**Supplementary note: residue replacements in a 79-residue minibinder against an actinomycete integral membrane protein**

The target is an integral membrane protein from Actinomycetes, and the sequence shown may be one domain of it.

Target sequence: MNGALEGRDRWLVPLSLWGSFLANDGEEWLTMAATAPQTIERLGLSRRTPAALHRPSQRHVDVGIATMGLLCAAAAIDGVRTRGQGWLYQDVQLVFGVHGWGHLAAAAASGGYVTGVATSPTVVLPQWWWARRRLRRAGVADNARPVRAVALCGGWLLAAHGLSLAATRREQR

Starting design: MEEEKEKVIKEIEYDMEELELMYDIVTLAYARFQKSKPPDFTPEEIKKFEIAFKRADEIFEGLLAIVKIENEEILEELE

In silico complex, binder last:
Amino acid sequence: MNGALEGRDRWLVPLSLWGSFLANDGEEWLTMAATAPQTIERLGLSRRTPAALHRPSQRHVDVGIATMGLLCAAAAIDGVRTRGQGWLYQDVQLVFGVHGWGHLAAAAASGGYVTGVATSPTVVLPQWWWARRRLRRAGVADNARPVRAVALCGGWLLAAHGLSLAATRREQR
Amino acid sequence: MEEEKEKVIKEIEYDMEELELMYDIVTLAYARFQKSKPPDFTPEEIKKFEIAFKRADEIFEGLLAIVKIENEEILEELE
């Protein structure tokens, strides 16, 4: 058995990750700046997060989403080129899929709306379910490594916030 | 052929059970969010929340229809 995505799935499965990112982060683009202060307060995170992140400006959100979009685009391209076998695609798909449950958990803990919670169950989780189904049917080996995936995506997220803070330095004064 | 078909049928059953469990959890979460009374939500925020969650059922029904068509295509490949 050749363990690779074939035919239309070579394109559709990795690009569905990109589409899922656009939907979920599009929701965040629309709602994150307005809702982040309440979410941080309700989850008790004020002491655990830098004050500069408690009230992100829209420009902060724009830069952060664009930076995360580079990672997701690279992962989708890796998935197309490797027919689903690439570790970059699989690591990002794993973390992005799991974080869909993270939006729901954050909403449950905060007692209400959290940015990204509308598209998590309707796009992110179904996309991840479907991608796993297609990869399994194609016999694609599980090349994702959870620790590497968290380190990569977490490191990229920290860099995205760093770039956002640099880009908004005047606003922080 | 018959052995492979039985394996694929069981895989489809597993996939559908997982998808329907996910839908049940999401639906339960939405119902609890709608019943929650957060003291600091504005009426506008409550309305946005309700609209987003009301449409989730419609989206999920559409996804189930597409998945059922995909299941039929998978089984046809074995014939």

All structures and outcomes here come from a structure prediction model; no assay has measured any of them. The starting design sits on the target with two helices joined by a loop. In helix 1, binder D15 pairs with the target's R133 and R136, E18 pairs with R132, and L19 lies against W129. M22 and I25 continue along the target's W101, and F33 reaches A107. In the loop, D40 pairs with the target's R42 while F41 covers R42, G112 and Y113. Helix 2 runs back past the target's Y113, V117, T122 and P126 to W129, with E70 and E77 facing more arginines. The site is thus a nonpolar, partly aromatic strip edged with positive charge. Each candidate below is compared with the reference, the best design so far, which at first is the starting design.

Candidate 1. The replacement is F41L, in the loop. F41 lies against the target's R42, G112 and Y113. The candidate is an equally good predicted binder, so the reference stays as it is. L41 makes only light contact with the target's R42 and G111. Leucine is smaller than phenylalanine and has no ring, which probably explains the thinner contact; the aromatic group seems dispensable here.

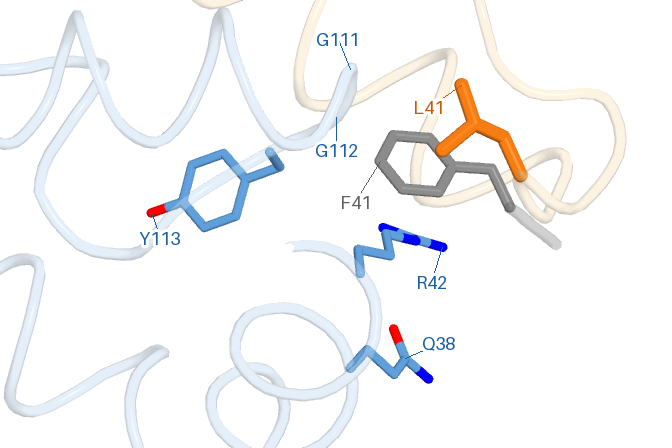
Close-up of F41L with the target's Q38, R42, G111, G112 and Y113; the old side chain is gray, the new one orange and the target's residues blue. Dashes in these pictures mark polar contacts in a single prediction; the text counts only contacts that most of the models share.

Candidate 2. A29Y puts a large aromatic residue in the middle of helix 1, where A29 has no lasting contact with the target. This is a poorer predicted binder, and the reference is kept. Y29 does find a partner, the target's A107. The likely problem is size: a tyrosine needs far more room than an alanine in a closely packed stretch.

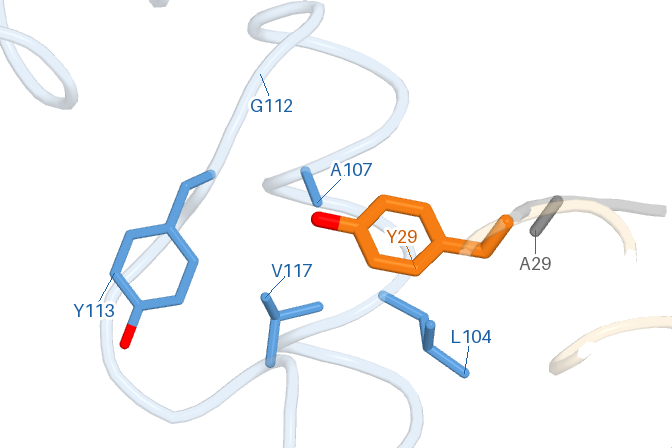
Close-up of A29Y with the target's L104, A107, G112, Y113 and V117.

Candidate 3. P38W changes the loop at a proline that only grazes the target's G111. As a predicted binder it is level with the reference, which does not change. W38 spreads over the target's R42 and G112, but the salt bridge between binder D40 and the target's R42 disappears. The added aromatic surface may simply offset the lost charge pair.

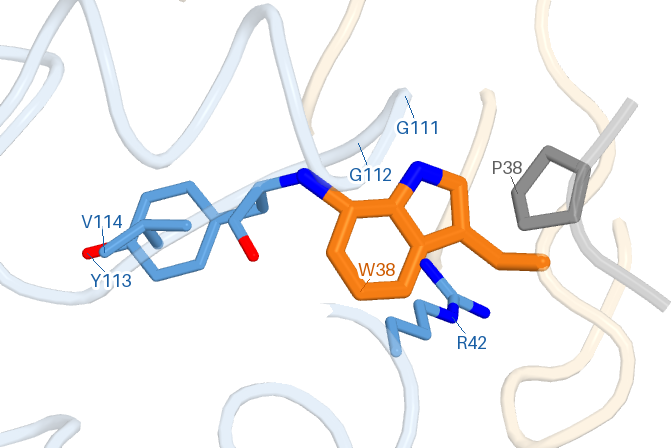
Close-up of P38W, with the old binder laid onto the new pose, and the target's R42, G111, G112, Y113 and V114.

Candidate 4. Near the start of helix 2, E45M replaces an acidic residue that lightly touches the target's Q38. The result is a poorer predicted binder, and the reference stands. M45 gains contact with the target's T35 and Q38, so contact alone does not account for the result. One plausible cost is the loss of a negative charge in the neighborhood of the target's R42.

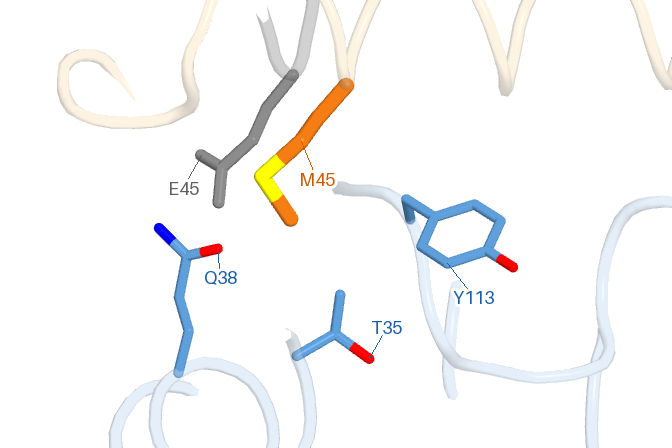
Close-up of E45M with the target's T35, Q38 and Y113.

Candidate 5. Two replacements are made together, F41L and K48V. F41 covers the target's R42, G112 and Y113, as before, while K48, in helix 2, has no lasting contact. This candidate is a far better predicted binder and becomes the reference, so both L41 and V48 are carried forward. V48 now rests against the target's Y113, and L41 lightly touches R42, G111 and G112. Elsewhere, binder Y14 and E18 both engage the target's R136, the latter through a salt bridge, and V26 reaches W101; D15 leaves the side of W129, L63 leaves P126, and E70 loses a hydrogen bond to W130. Since F41L alone changes little, the gain appears to need K48V, either by itself or in combination with L41. Nonpolar valine probably suits the tyrosine ring better than charged lysine does.

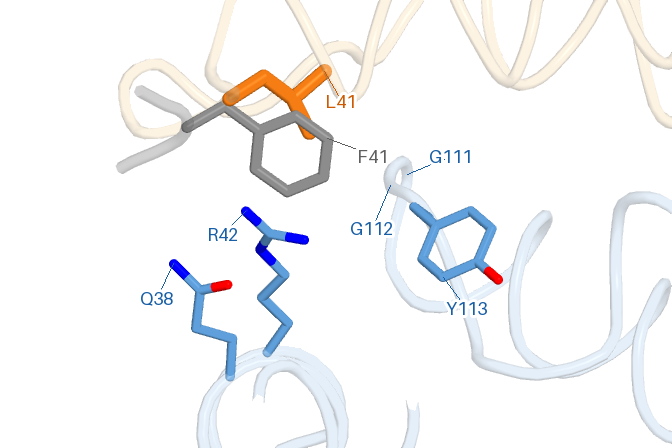
Close-up of F41L, from the candidate that also carries K48V, with the target's Q38, R42, G111, G112 and Y113.

Candidate 6. A52E and R55K both fall in helix 2. A52 nestles against the target's A118, and R55 just reaches T122. Together they make a far poorer predicted binder, and neither is kept. E52 still lies against the target's A118, while K55 loses its slight contact. The binder also gives up the contacts of Y14 and E18 with the target's R136 and of V26 with W101, though D15, L63 and E70 regain earlier ones. A charged glutamate pressed against an alanine is a likely burden, but the two replacements are not tested apart.

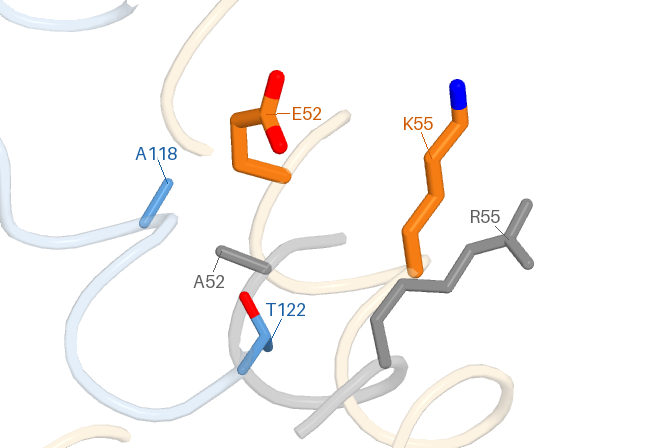
Close-up of A52E and R55K with the target's A118 and T122.

Candidate 7. F60M and V67M place two methionines in helix 2. F60 sits against the target's P126, and V67 against W129. The pair gives a far poorer predicted binder, and the reference is unchanged. M60 loses its lasting contact, whereas M67 extends over the target's W129, W130 and R133. Also gone are the E18 salt bridge with the target's R136, M22 against W129 and I59 against P126. Losing the aromatic face of F60 beside the proline may matter, although the shares of the two replacements cannot be separated.

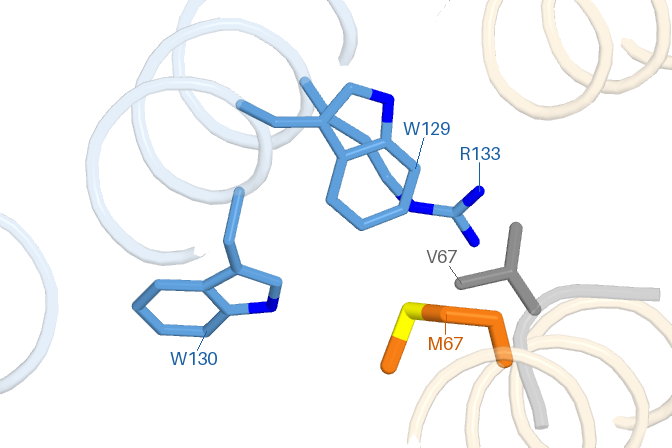
Close-up of V67M, from the candidate that also carries F60M, with the target's W129, W130 and R133.

Candidate 8. D15Y removes an acidic residue from helix 1. The D15 side chain forms salt bridges with the target's R133 and R136, and its backbone hydrogen-bonds to W129. With tyrosine there, the design is a far poorer predicted binder and is set aside. The backbone bond survives, and Y15 lies across the target's W129, R132, R133 and R136, yet it carries no charge to pair with the arginines. Binder E11 and E18 lose salt bridges as well, to the target's R137 and R136. The missing negative charge is the likeliest reason.

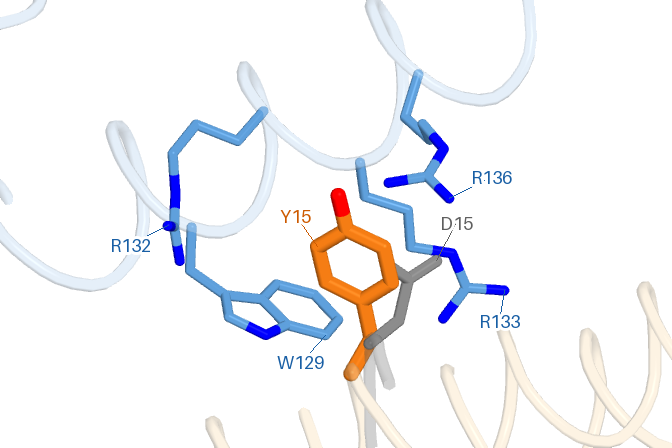
Close-up of D15Y with the target's W129, R132, R133 and R136.

Candidate 9. L19R replaces a leucine of helix 1 that lies against the target's W129. This, too, is a far poorer predicted binder, and L19 is retained. R19 still contacts the target's W129, but binder E45 loses its salt bridge with R42 and its contact with Y113, and F49 leaves A107. The new positive charge probably sits badly on a surface already crowded with arginines.

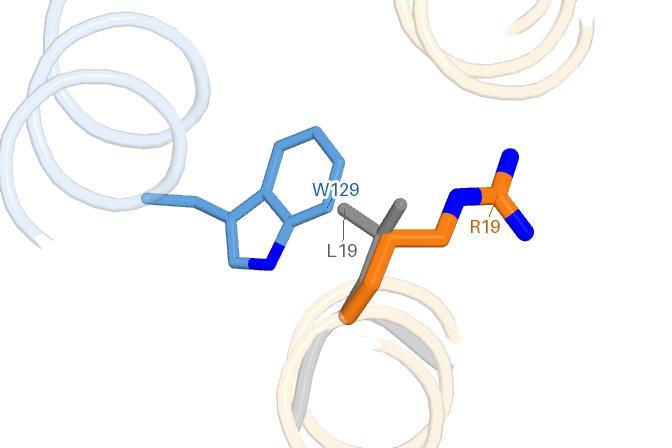
Close-up of L19R with the target's W129.

Candidate 10. F49M acts in helix 2, where F49 touches the target's A107, Y113 and V117. It is a better predicted binder and becomes the reference, now carrying L41, V48 and M49. M49 keeps the target's Y113 and V117 but gives up A107. Nearby, binder A29 settles against L104, and L63 moves from W129 to P126. Methionine is slimmer and more flexible than phenylalanine, which may allow a closer fit.

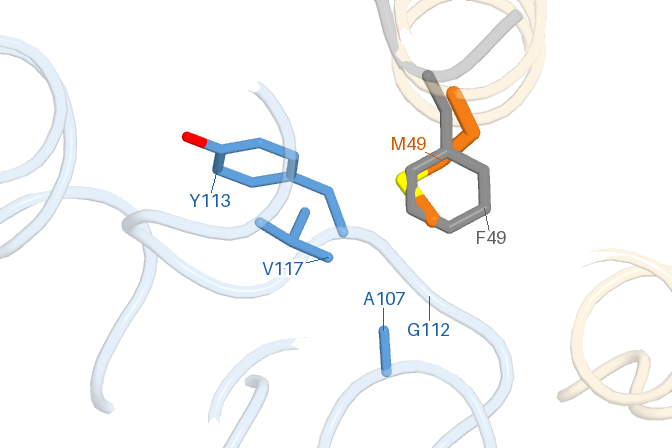
Close-up of F49M with the target's A107, G112, Y113 and V117.

Candidate 11. E45Q returns to the start of helix 2. In the present reference, E45 forms a salt bridge with the target's R42, its side chain hydrogen-bonds to the backbone of Y113, and it lies against that tyrosine. Glutamine here gives a poorer predicted binder, so E45 remains. Q45 keeps only the contact with the target's Y113. Though close in shape to glutamate, glutamine is neutral and cannot form the salt bridge, which is the probable cost.

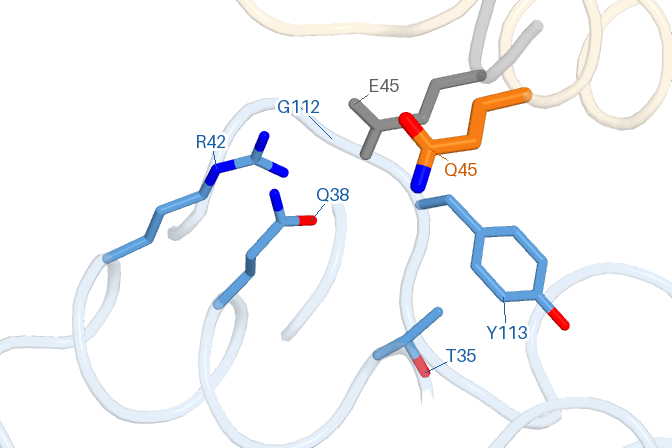
Close-up of E45Q with the target's T35, Q38, R42, G112 and Y113.

Candidate 12. I66M alters a helix 2 residue with no lasting target contact. The candidate matches the reference as a predicted binder, and the reference stays. M66 makes no lasting contact either, although the hydrogen bond from binder E11 to the target's R137 backbone is lost. Exchanging one nonpolar side chain for another away from the interface would be expected to matter little.

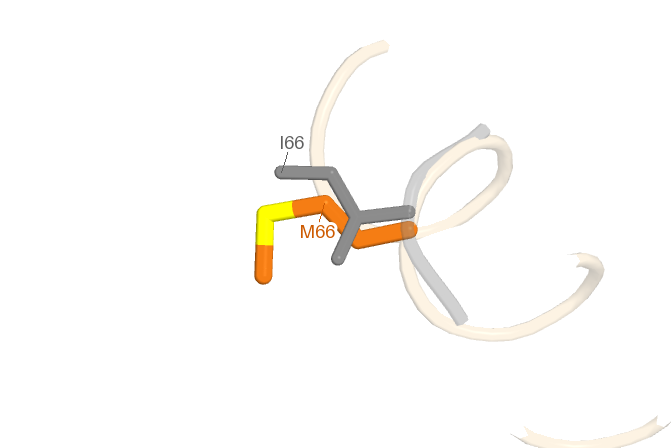
Close-up of I66M, with no target residue close enough to be drawn.

Candidate 13. E11Q and P38W are combined. E11, in helix 1, lies against the target's R136 and R137 and hydrogen-bonds to the backbone of R137; P38 touches R42 and G111. The combination is a poorer predicted binder, and neither replacement is adopted. Q11 shifts to the target's R136, bonding to its backbone, and W38 moves to S110 and G111. Binder F33 loses the target's G111 and G112, and A29 loses L104. The bulk of tryptophan may disturb this tight loop contact, but the effect of E11Q cannot be told apart from it.

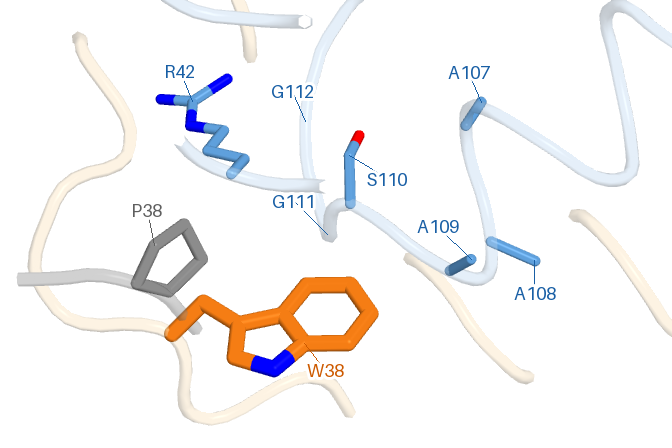
Close-up of P38W, from the candidate that also carries E11Q, with the target's R42, A107, A108, A109, S110, G111 and G112.

Candidate 14. V26L and Q34K both lie in helix 1. V26 touches the target's W101 and P121, while Q34 has no lasting contact. Taken together, they leave the predicted binder about as good as the reference, which is kept. L26 holds on to the target's P121 and trades W101 for L104; K34 remains without a partner. Leucine and valine are both nonpolar, so the exchange at 26 plausibly costs little.

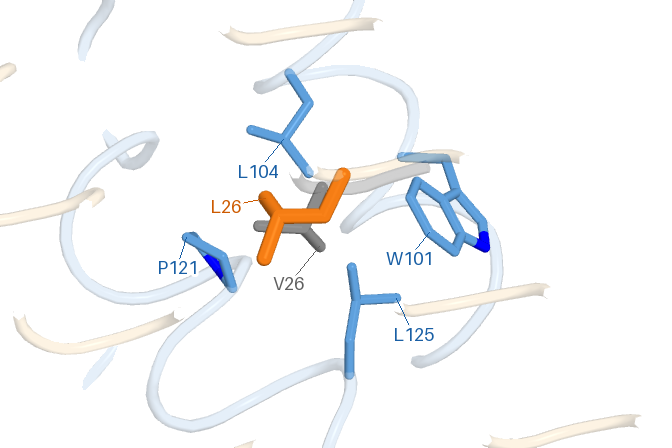
Close-up of V26L, from the candidate that also carries Q34K, with the target's W101, L104, P121 and L125.

Candidate 15. P38W is joined by V67M. P38 touches the target's R42 and G111, and V67 lies against W129. This is a poorer predicted binder, and the reference does not move. W38 meets the target's G111 and G112, M67 covers W129 and R133, and binder R32 gains a hydrogen bond to the backbone of A108. Against that, E11 loses its contacts with the target's R137, and A29 loses L104. The contacts do not show which replacement is responsible.

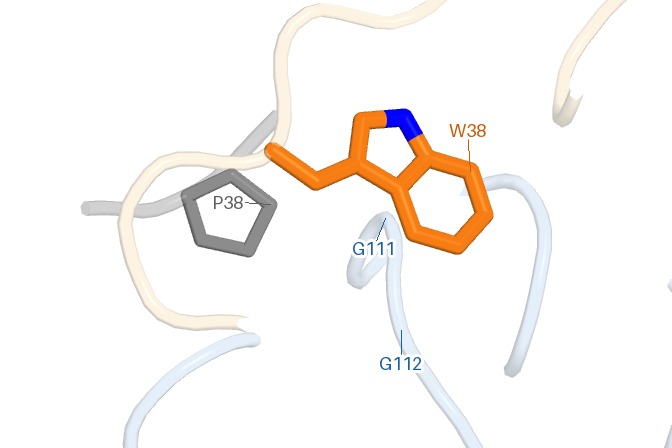
Close-up of P38W, from the candidate that also carries V67M, with the old binder laid onto the new pose and the target's G111 and G112.

Candidate 16. E18K reverses a charge in helix 1. E18 lies against the target's W129 and forms salt bridges with R132 and R136. Even so, the candidate is on a par with the reference as a predicted binder, and E18 is kept. K18 only skims the target's W129, and binder E11 loses its contacts with R137. Losing two salt bridges would be expected to hurt; the contacts do not explain why it does not.

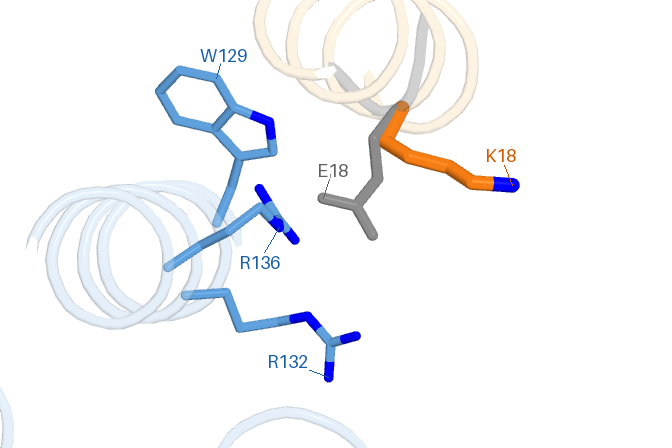
Close-up of E18K with the target's W129, R132 and R136.

The best design overall is candidate 10, which differs from the starting design by F41L, K48V and F49M. It is a far better predicted binder than the start, and the model is confident of its interface.

Final design: MEEEKEKVIKEIEYDMEELELMYDIVTLAYARFQKSKPPDLTPEEIKVMEIAFKRADEIFEGLLAIVKIENEEILEELE

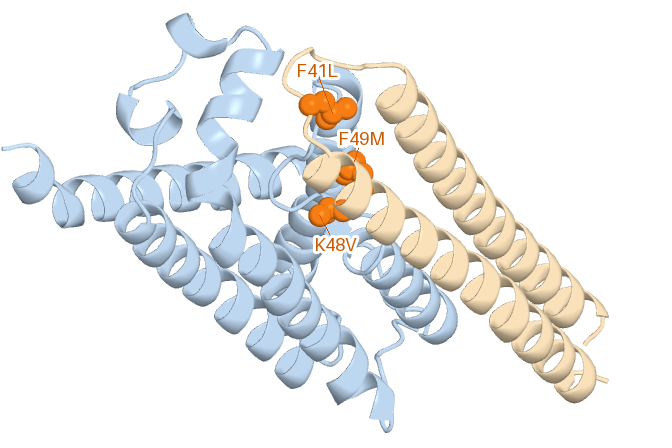
The whole final complex, with the target pale blue, the binder pale orange and the side chains that differ from the starting design shown as orange spheres.

What this target wants, as far as the predictions favor anything, is a nonpolar two-helix face with acidic residues at chosen points on its edge. Acidic side chains are favored at binder D15, facing the target's R133 and R136, and at E45, near R42; neutral replacements at either position are predicted to be poorer. Not every salt bridge counts equally, since E18K costs little. Along the target's W129, L19 should stay nonpolar, and an added positive charge is best avoided. Around the target's Y113, the predictions favor methionine at 49 and, with L41 present, valine at 48, while leucine serves as well as phenylalanine at 41. Position 29 favors a small residue. The case for keeping A52 small and uncharged, and F60 aromatic, is weaker, because each was changed only alongside another residue. Tryptophan at 38 is neutral alone in the starting design and poorer in both later pairs, so it has little to recommend it. A wider lesson is that more contact is not the same as better predicted binding: Y15, Y29 and M45 all gain contacts in poorer candidates. Charge and fit appear to matter more.